A nanobody against a protein from [Candida] intermedia

The target was CIC11C00000002509, a protein of the yeast [Candida] intermedia, and the sequence used may be just one domain of it. The site lay across several of its strands and the neighbouring loops, mixing hydrophobic patches with exposed backbone and charged side chains.

The target sequence was: MDAASVRVNSTTLREFAGRIVRVVGKVESFDGASELARLNAGGPVDVLVPPGSHLEEGKIYEIIGKASVSDFKINAYSMLEVSDNTNLDVANKLATYVQKVPELFYST

The binder, a nanobody of 114 residues, started as: QVQLVETGGGLVQPGGSLRLSCTASGFTFSLNAMTWYRQAPGKQRELVAVIHASGSSANYTDSVRGRFTISRDNTKNMVYLQMNSLKPEDTAVYYCNVGLRESWGQGTQVTVSS

The predicted pose of the binder on its target:
């Protein structure tokens, strides 16, 4: 059974805790010890980065991942850099749409 | 620009093995889960396997579990699918992809036939 993904920003993320979410944000900091990146997506959004990797500060990424129900950090499955001139407000205000996420991505 | 090139397909008898390779470029490979999909003639493309960005875990659709193994080499930007104990129903074009994205290469044909 596939779960839907929804586009969120900092202010809407809490509504979709436990869901697969999509967010576009600019990296403001990265802490390698905790493997945590803080992005700006209409405010702060925290993303857990795979071990041994990092996000580059100042770069804009589109993140797909599962929003934690306990602390609202996003456990990312996919992080792709997008253009440095991307309008963050426009990117995150695109109409919410349901995209199927195969269970294989989140059941393990 | 995401680019994905699949190789390694071919004709093989039932019970045989093939190893598929995918070369990925245009994105930071180590930040992304990678997938294999397949599409048999007249059917919808289906997800076959997924491997986490670090390579630490993988998951499979039931019909291939125990027979197929997905792996990755983050130093070469490569993802692989080892296919053992092949059956005629595994006949399909196989595609790799990045996470949940809609960027597709040309795929590689696998044909399992006596």
């Amino acid at each position: 059974m596939d779960a839907a993904s929804v586009r969120v920003n900092s202010t809407t993320l809490r509504e979709f805790a436990g869901r697969i979410v999509r967010v576009v944000g600019k990296v403001e900091s990265f802490d390698g010890a905790s493997e945590l990146a803080r992005l700006n997506a209409g405010g702060p959004v925290d993303v857990l980065v795979p071990p041994g990797s990092h996000l580059e500060e100042g770069k804009i990424y589109e993140i797909i991942g599962k929003a934690s129900v306990s602390d609202f950090k996003i456990n990312a499955y996919s992080m792709l850099e997008v253009s440095d001139n991307t309008n963050l407000d426009v990117a995150n205000k695109l109409a919410t749409y349901v995209q199927k996420v195969p269970e294989l991505f989140y059941s393990t | 620009q995401v680019q994905l090139v699949e190789t390694g397909g071919g004709l093989v008898q039932p019970g045989g093995s093939l190893r598929l390779s995918c070369t990925a470029s245009g994105f930071t490979f180590s930040l992304n889960a990678m997938t294999w999909y397949r599409q048999a003639p007249g059917k919808q493309r289906e997800l076959v396997a997924v491997i986490h960005a670090s390579g630490s875990s993988a998951n499979y659709t039931d019909s291939v579990r125990g027979r197929f193994t997905i792996s990755r080499d983050n130093t070469k930007n490569m993802v692989y699918l080892q296919m053992n104990s092949l059956k005629p129903e595994d006949t399909a074009v196989y595609y790799c992809n990045v996470g949940l994205r809609e960027s597709w290469g040309q795929g590689t044909q696998v044909t399992v036939s006596s």

Numbering ran sequentially along each chain, with no antibody scheme. Nothing here was made or tested in a laboratory; every structure and binding effect was computed. Each mutant was built on, and compared with, the current lead, at first the starting design. All mutations were in the binder.

We began with Leu31→Pro, which seemed to leave predicted affinity lower. In CDR1, Leu31 had rested against the target's Ser53, Leu55 and Met79, whereas the mutant could not be placed reliably. Proline has less reach and constrains the backbone, and either might have disturbed that fit.

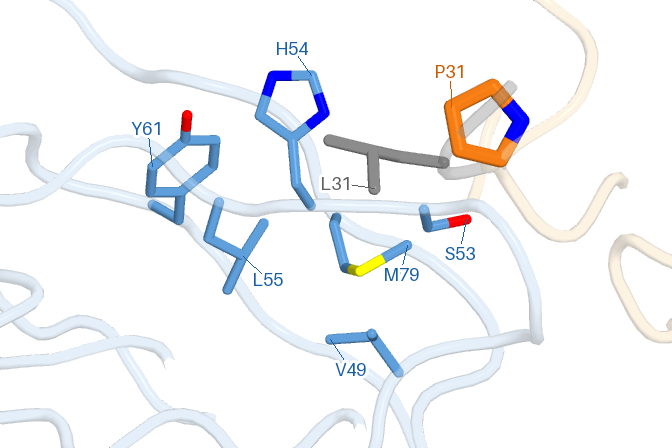
Leu31→Pro near the target's Ser53, Leu55 and Met79, with the old side chain in gray, the new one in orange and target residues in blue. Only one of the repeated predictions is pictured each time, with dashes for its possible hydrogen bonds; some don't hold up in repeat predictions, and the text doesn't count them.

Next came Thr35→Asp: likely a poorer binder than the current lead, by prediction. Thr35, at the end of CDR1, had touched the target's Phe105, and with aspartate no dependable binding geometry emerged. A negative charge beside an aromatic ring would probably lose water without gaining a partner.

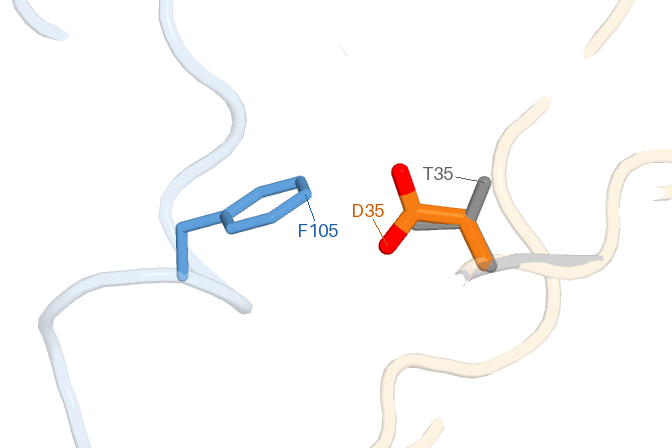
Thr35→Asp, overlaid on the earlier pose, beside the target's Phe105.

With Ser30→Thr and Arg101→Ile, binding was expected to be poorer. Ser30 in CDR1 had hydrogen-bonded to the target's Ser53. Arg101 in CDR3 had formed a salt bridge with the target's Glu62, hydrogen-bonded to its backbone and to Ser78, and lain against Ile64 and Leu80. The mutant's placement was uncertain. Isoleucine cannot supply those polar bonds, though this pair alone could not assign the blame.

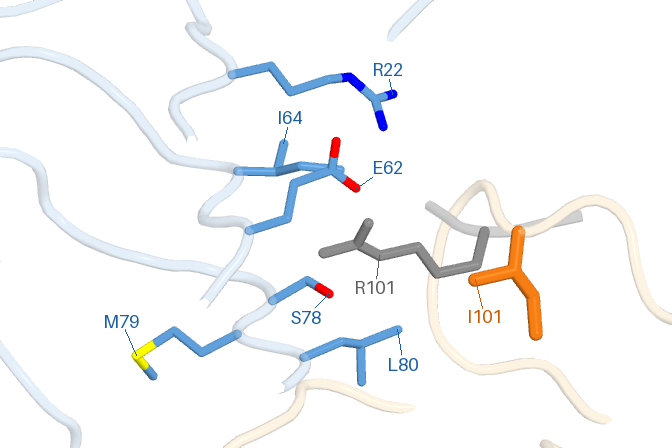
Arg101→Ile, overlaid on the earlier pose, among the target's Arg22, Glu62, Ile64, Ser78 and Leu80.

It appeared that Ser30→Ala with Asn59→Gly lowered predicted affinity. Besides the bonds from Ser30, the current lead had Asn59 in CDR2 hydrogen-bonding to the target's Ser107 and touching Leu104 and Thr108. The mutant had no convincing arrangement on the target. Both mutations removed a polar group, and either could have mattered.

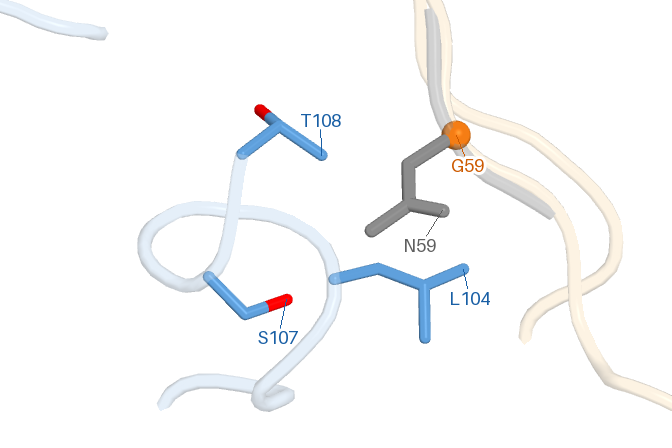
Asn59→Gly, overlaid on the earlier pose, near the target's Leu104, Ser107 and Thr108.

Then Asn59→Ala with Gly99→Arg: probably a weaker binder than the current lead, as modelled. Gly99 in CDR3 had only grazed the target's Phe105, and the new complex was too uncertain to read. Losing the amide at 59 might have hurt, as might putting a long, charged side chain near aromatic surface.

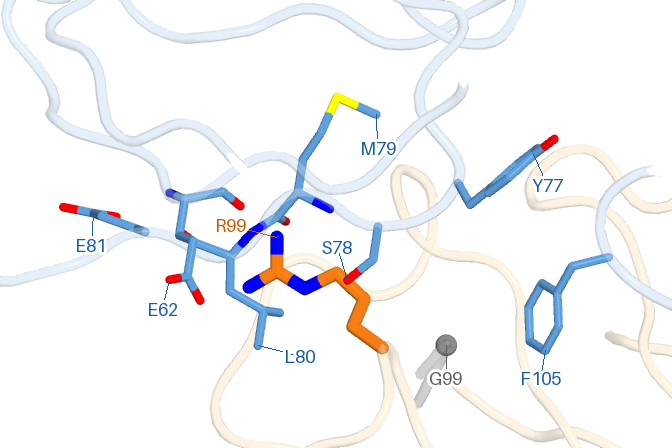
Gly99→Arg, overlaid on the earlier pose, near the target's Glu62, Tyr77 and Phe105.

When Ser30→Thr and Ala33→Met were made, binding was predicted to be better. In CDR1, Ala33 had held the target's Tyr77 through a hydrogen bond between their backbones. Methionine kept that bond and added side-chain packing against Tyr77, plausibly because its flexible chain could settle along the ring. Thr30 kept only the backbone bond to the target's Ser53. This double mutant became the current lead.

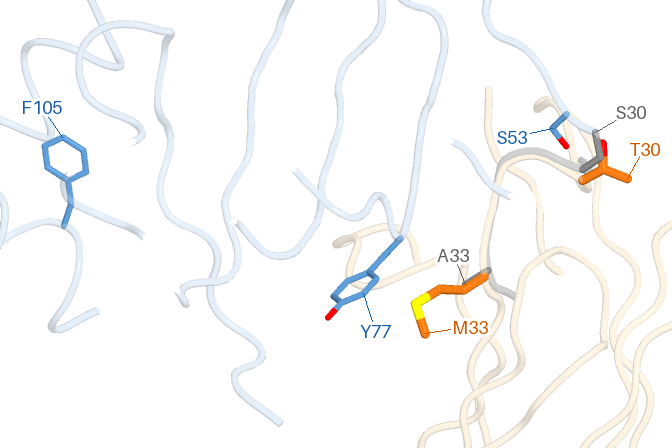
Ala33→Met and Ser30→Thr with the target's Ser53, Tyr77 and Phe105.

Leu31→Asn with Asn32→Tyr seemed to leave predicted affinity far lower. Leu31 had been covering the target's Leu55 and Met79, while its CDR1 neighbour Asn32 hydrogen-bonded to Ser78 and the backbone of Met79. No trustworthy complex was found. The pair put a polar group on a greasy patch and a bulky ring in place of a compact amide, and either might explain the loss.

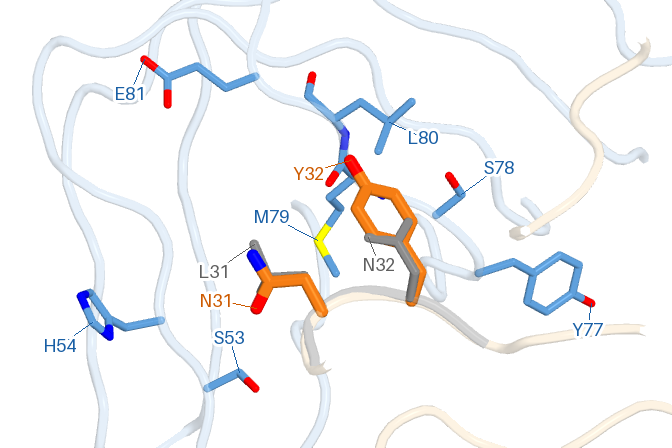
Asn32→Tyr and Leu31→Asn, overlaid on the earlier pose, near the target's Ser53, Ser78 and Met79.

Now Met33→Ala: a poorer binder than the current lead, according to the calculation. The backbone bond to the target's Tyr77 survived, but the side-chain packing disappeared. Since Thr30 stayed in place, this isolated the methionine as a contributor to the earlier gain, probably through its contact with Tyr77.

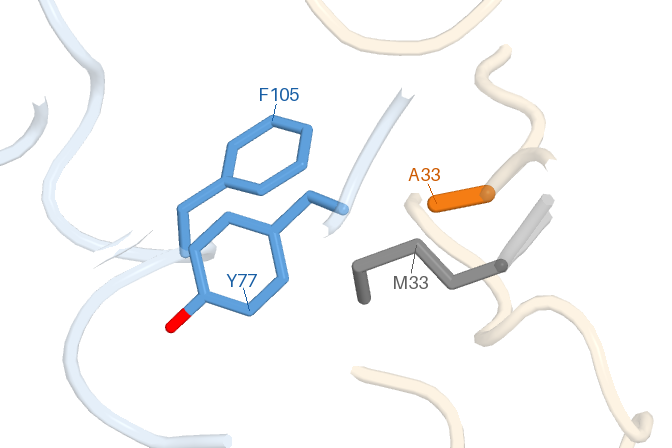
Met33→Ala beside the target's Tyr77 and Phe105.

With Arg101→Ile alone, binding was expected to be much poorer. Arg101 had been linking the target's Glu62 and Ser78 while lying over Ile64 and Leu80, and without it the binder had no well-defined position. Hydrophobic bulk was apparently insufficient. Arginine's charged tip seemed worth having even close to the target's like-charged Arg22.

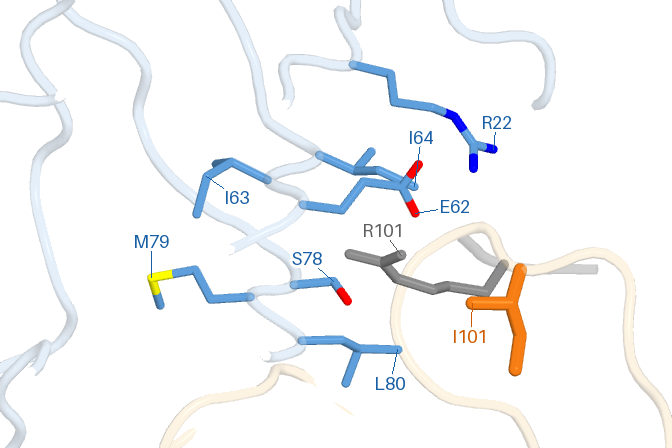
Arg101→Ile, overlaid on the earlier pose, with the target's Arg22, Glu62, Ile64, Ser78 and Leu80.

It looked as though Asn32→Lys with Val50→Thr cut predicted affinity sharply. Val50 in CDR2 had no consistent target contact in the current lead, whereas Asn32 bonded to the target's Ser78 and Met79. The mutant could not be positioned with confidence. Suspicion fell on position 32, although an indirect effect from position 50 remained possible.

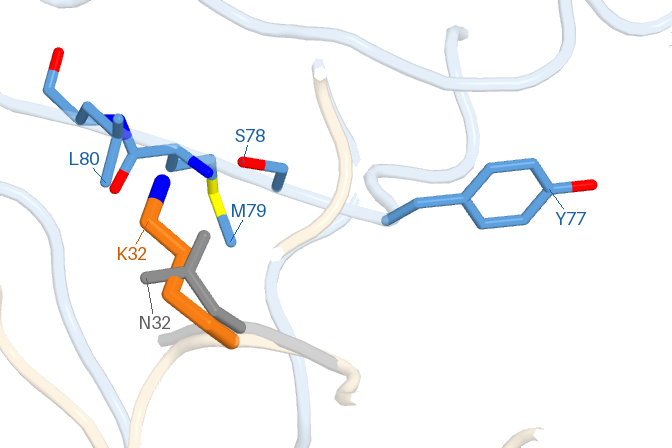
Asn32→Lys, overlaid on the earlier pose, along the target's Tyr77, Ser78, Met79 and Leu80.

Next, Thr30→Gly with Met33→Leu: likely a weaker binder than the current lead in the modelling. Leucine preserved both the backbone bond and the packing with the target's Tyr77, and also reached Phe105. Glycine lost the bond to the target's Ser53 and merely brushed it. A looser CDR1 may have outweighed the added contact, but leucine could also have fitted less well.

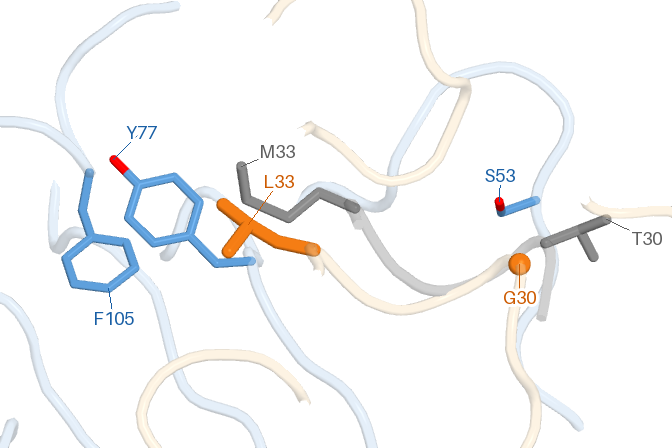
Met33→Leu and Thr30→Gly with the target's Ser53, Tyr77 and Phe105.

When Phe27→Met and Asn32→Leu were made, binding was computed to be far poorer. Phe27 in CDR1 had leaned on the target's Leu80, and the mutant gave no reliable complex. Leucine is close to asparagine in size, but its side chain cannot hydrogen-bond to the target's Ser78 or Met79. That was a plausible cause, as was the missing ring at 27.

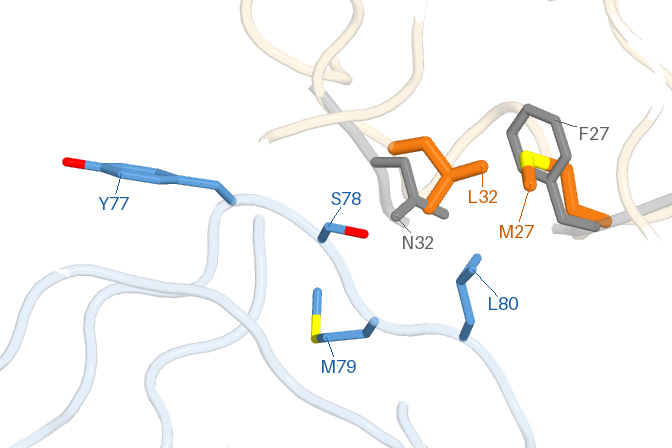
Asn32→Leu and Phe27→Met, overlaid on the earlier pose, near the target's Ser78, Met79 and Leu80.

Gly99→Leu with Arg101→Tyr appeared to leave predicted affinity much lower. Gly99 had been only skimming the target's Ser78, while Arg101 held the salt bridge to Glu62. The mutant's contacts could not be established. Tyrosine cannot replace that positive charge, which could account for the result and left the effect of Leu99 open.

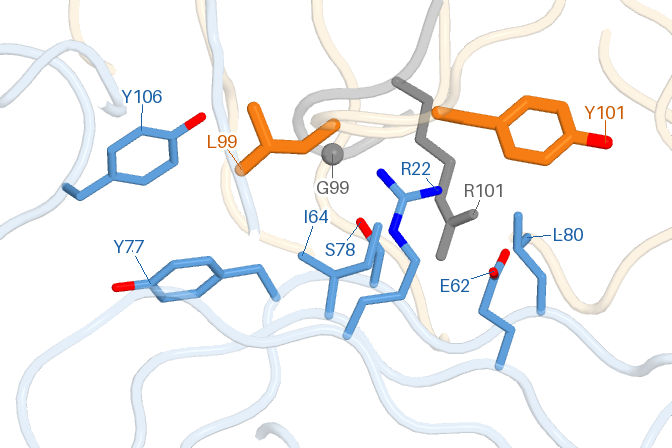
Arg101→Tyr and Gly99→Leu near the target's Glu62, Ile64, Tyr77 and Ser78.

Then Asn32→Lys on its own: a far poorer binder than the current lead, by prediction. The bonds to the target's Ser78 and Met79 gave way to an unresolved interface, so this mutation could do the damage without Val50→Thr. Asparagine's short amide both donates and accepts hydrogen bonds, whereas lysine only donates and probably overshot these partners.

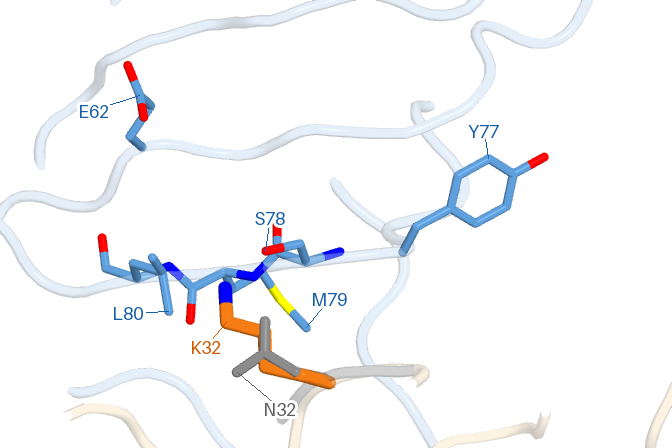
Asn32→Lys, overlaid on the earlier pose, near the target's Glu62, Ser78 and Met79.

With Leu31→Trp and Gly99→Leu, binding was expected to be better. Tryptophan retained leucine's contacts with the target's Leu55 and Met79 and spread onto Ser53 and His54. Leu99 packed against the target's Tyr77 and Phe105, where glycine had offered almost nothing. Elsewhere, the binder's Leu100 gained contact with Ala3 and a backbone hydrogen bond to Arg22, while its Thr30 let go of Ser53 and its Ala53 left Pro50. Broader hydrophobic coverage probably helped, though neither mutation could claim the credit alone. Both went forward in the current lead.

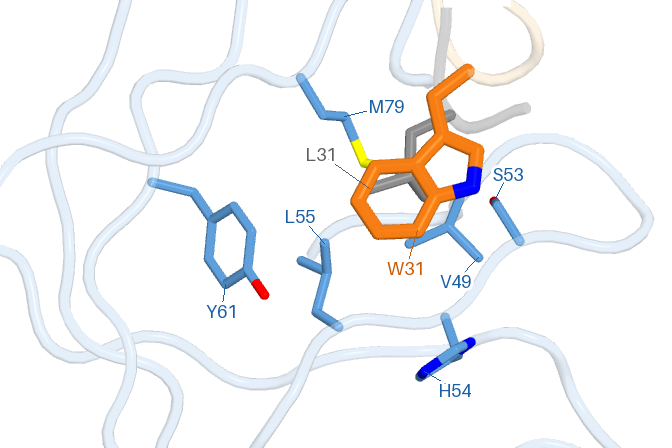
Leu31→Trp among the target's Ser53, His54, Leu55, Tyr61 and Met79.

It seemed that Phe27→Leu with Leu100→Thr left predicted affinity far lower. Phe27 had covered the target's Leu80, and Leu100 in CDR3 had nestled against Ala3, Ile64 and Phe105. No credible placement remained. Both replacements were smaller, and threonine more polar, so lost hydrophobic packing at either position was a reasonable explanation.

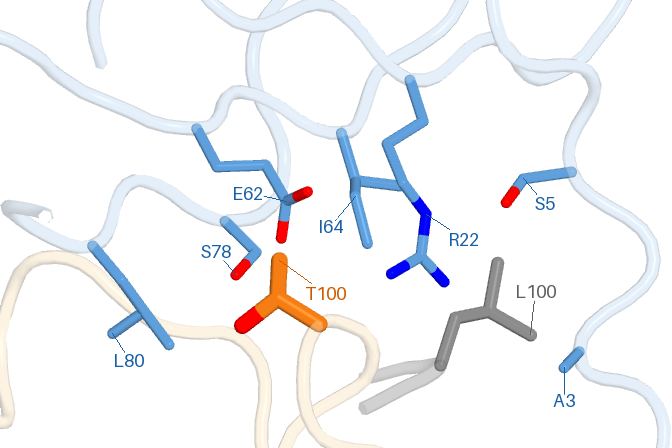
Leu100→Thr, overlaid on the earlier pose, near the target's Ala3, Arg22 and Ile64.

Next came Ala53→Tyr: likely a better binder than the current lead, as modelled. The binder's Ala53, in CDR2, had no lasting contact with the target, but tyrosine reached its Pro50 and Pro51. Aromatic rings stack well against proline, which plausibly explained the gain. This mutant became the current lead.

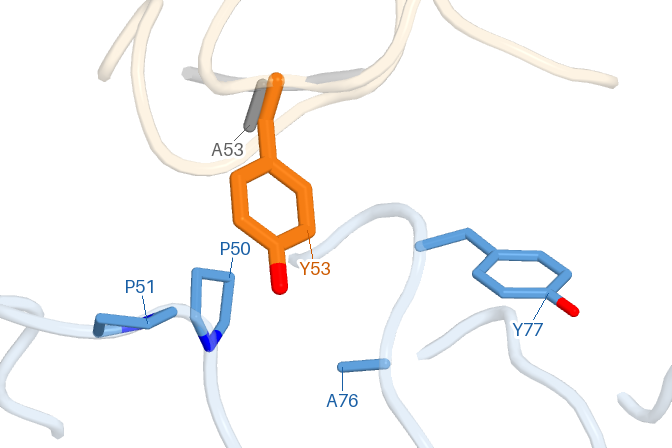
Ala53→Tyr beside the target's Pro50 and Pro51.

When Val50→Ser and Arg101→Ser were made, binding was predicted to be much poorer. Val50 still had no regular partner on the target, and Arg101 still engaged Glu62, Ile64, Ser78 and Leu80. The mutant's orientation was left in doubt. Serine has neither arginine's reach nor its charge, the likelier explanation, although position 50 may have contributed.

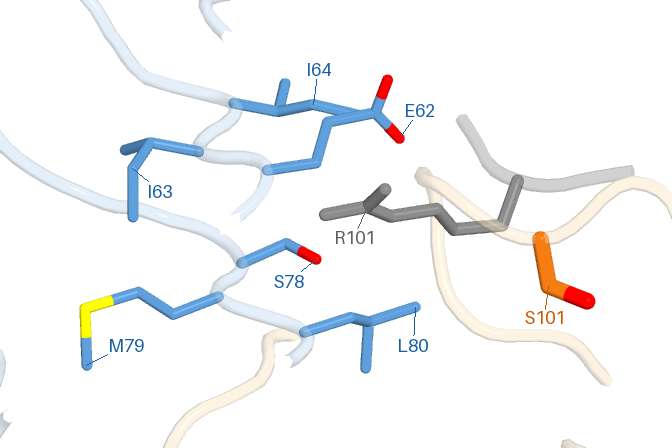
Arg101→Ser, overlaid on the earlier pose, with the target's Glu62, Ile64, Ser78 and Leu80.

Met33→Val with Tyr53→Ala appeared to leave predicted affinity far lower. Alanine gave up the target's Pro50 and Pro51, and the binder's Trp31 lost a contact it had been making with Tyr61. Valine kept both the backbone bond and the packing with the target's Tyr77. Undoing the tyrosine's gain presumably explained part of the drop; valine may have added to it, though its own contacts did not show how.

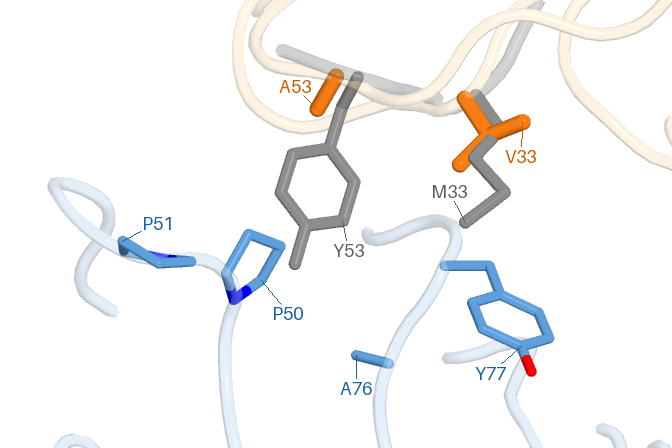
Met33→Val and Tyr53→Ala near the target's Pro50, Pro51 and Tyr77.

The best design overall was therefore the Ala53→Tyr mutant, which also carried Ser30→Thr, Leu31→Trp, Ala33→Met and Gly99→Leu. It was predicted to bind far better than the starting design, with a confidently modelled interface.

Its sequence was: QVQLVETGGGLVQPGGSLRLSCTASGFTFTWNMMTWYRQAPGKQRELVAVIHYSGSSANYTDSVRGRFTISRDNTKNMVYLQMNSLKPEDTAVYYCNVLLRESWGQGTQVTVSS

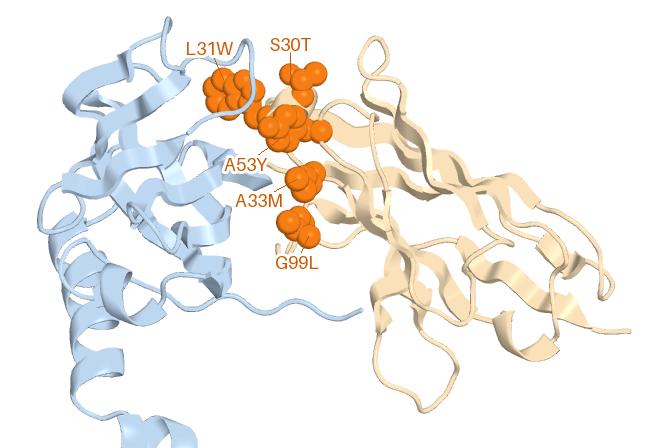
The whole final complex, with the target in pale blue, the binder in pale orange and the side chains that differ from the start as orange spheres.

So what did this target want from a binder? The predictions favored two polar anchors: a compact amide, Asn32, bonding to the target's Ser78 and the backbone of Met79, and a long cation, Arg101, pairing with Glu62. Every mutant that replaced either was predicted to bind worse, and single mutations confirmed the sensitivity of both positions.

Around those anchors, the predictions favored generous hydrophobic coverage. In the binder, Met33 added packing to a backbone bond with the target's Tyr77, and Tyr53 covered Pro50 and Pro51, each supported by a single mutation. Trp31, spanning the target's Ser53 to Leu55, Tyr61 and Met79, and Leu99, against Tyr77, were favored as a pair. Phe27 on the target's Leu80 and Leu100 on Ala3, Ala4 and Ile64 looked worth keeping, though they were only changed alongside other residues. The things to avoid, by these predictions, were proline at 31, aspartate at 35, trimming 33 or 53 to alanine, and above all giving up either polar anchor.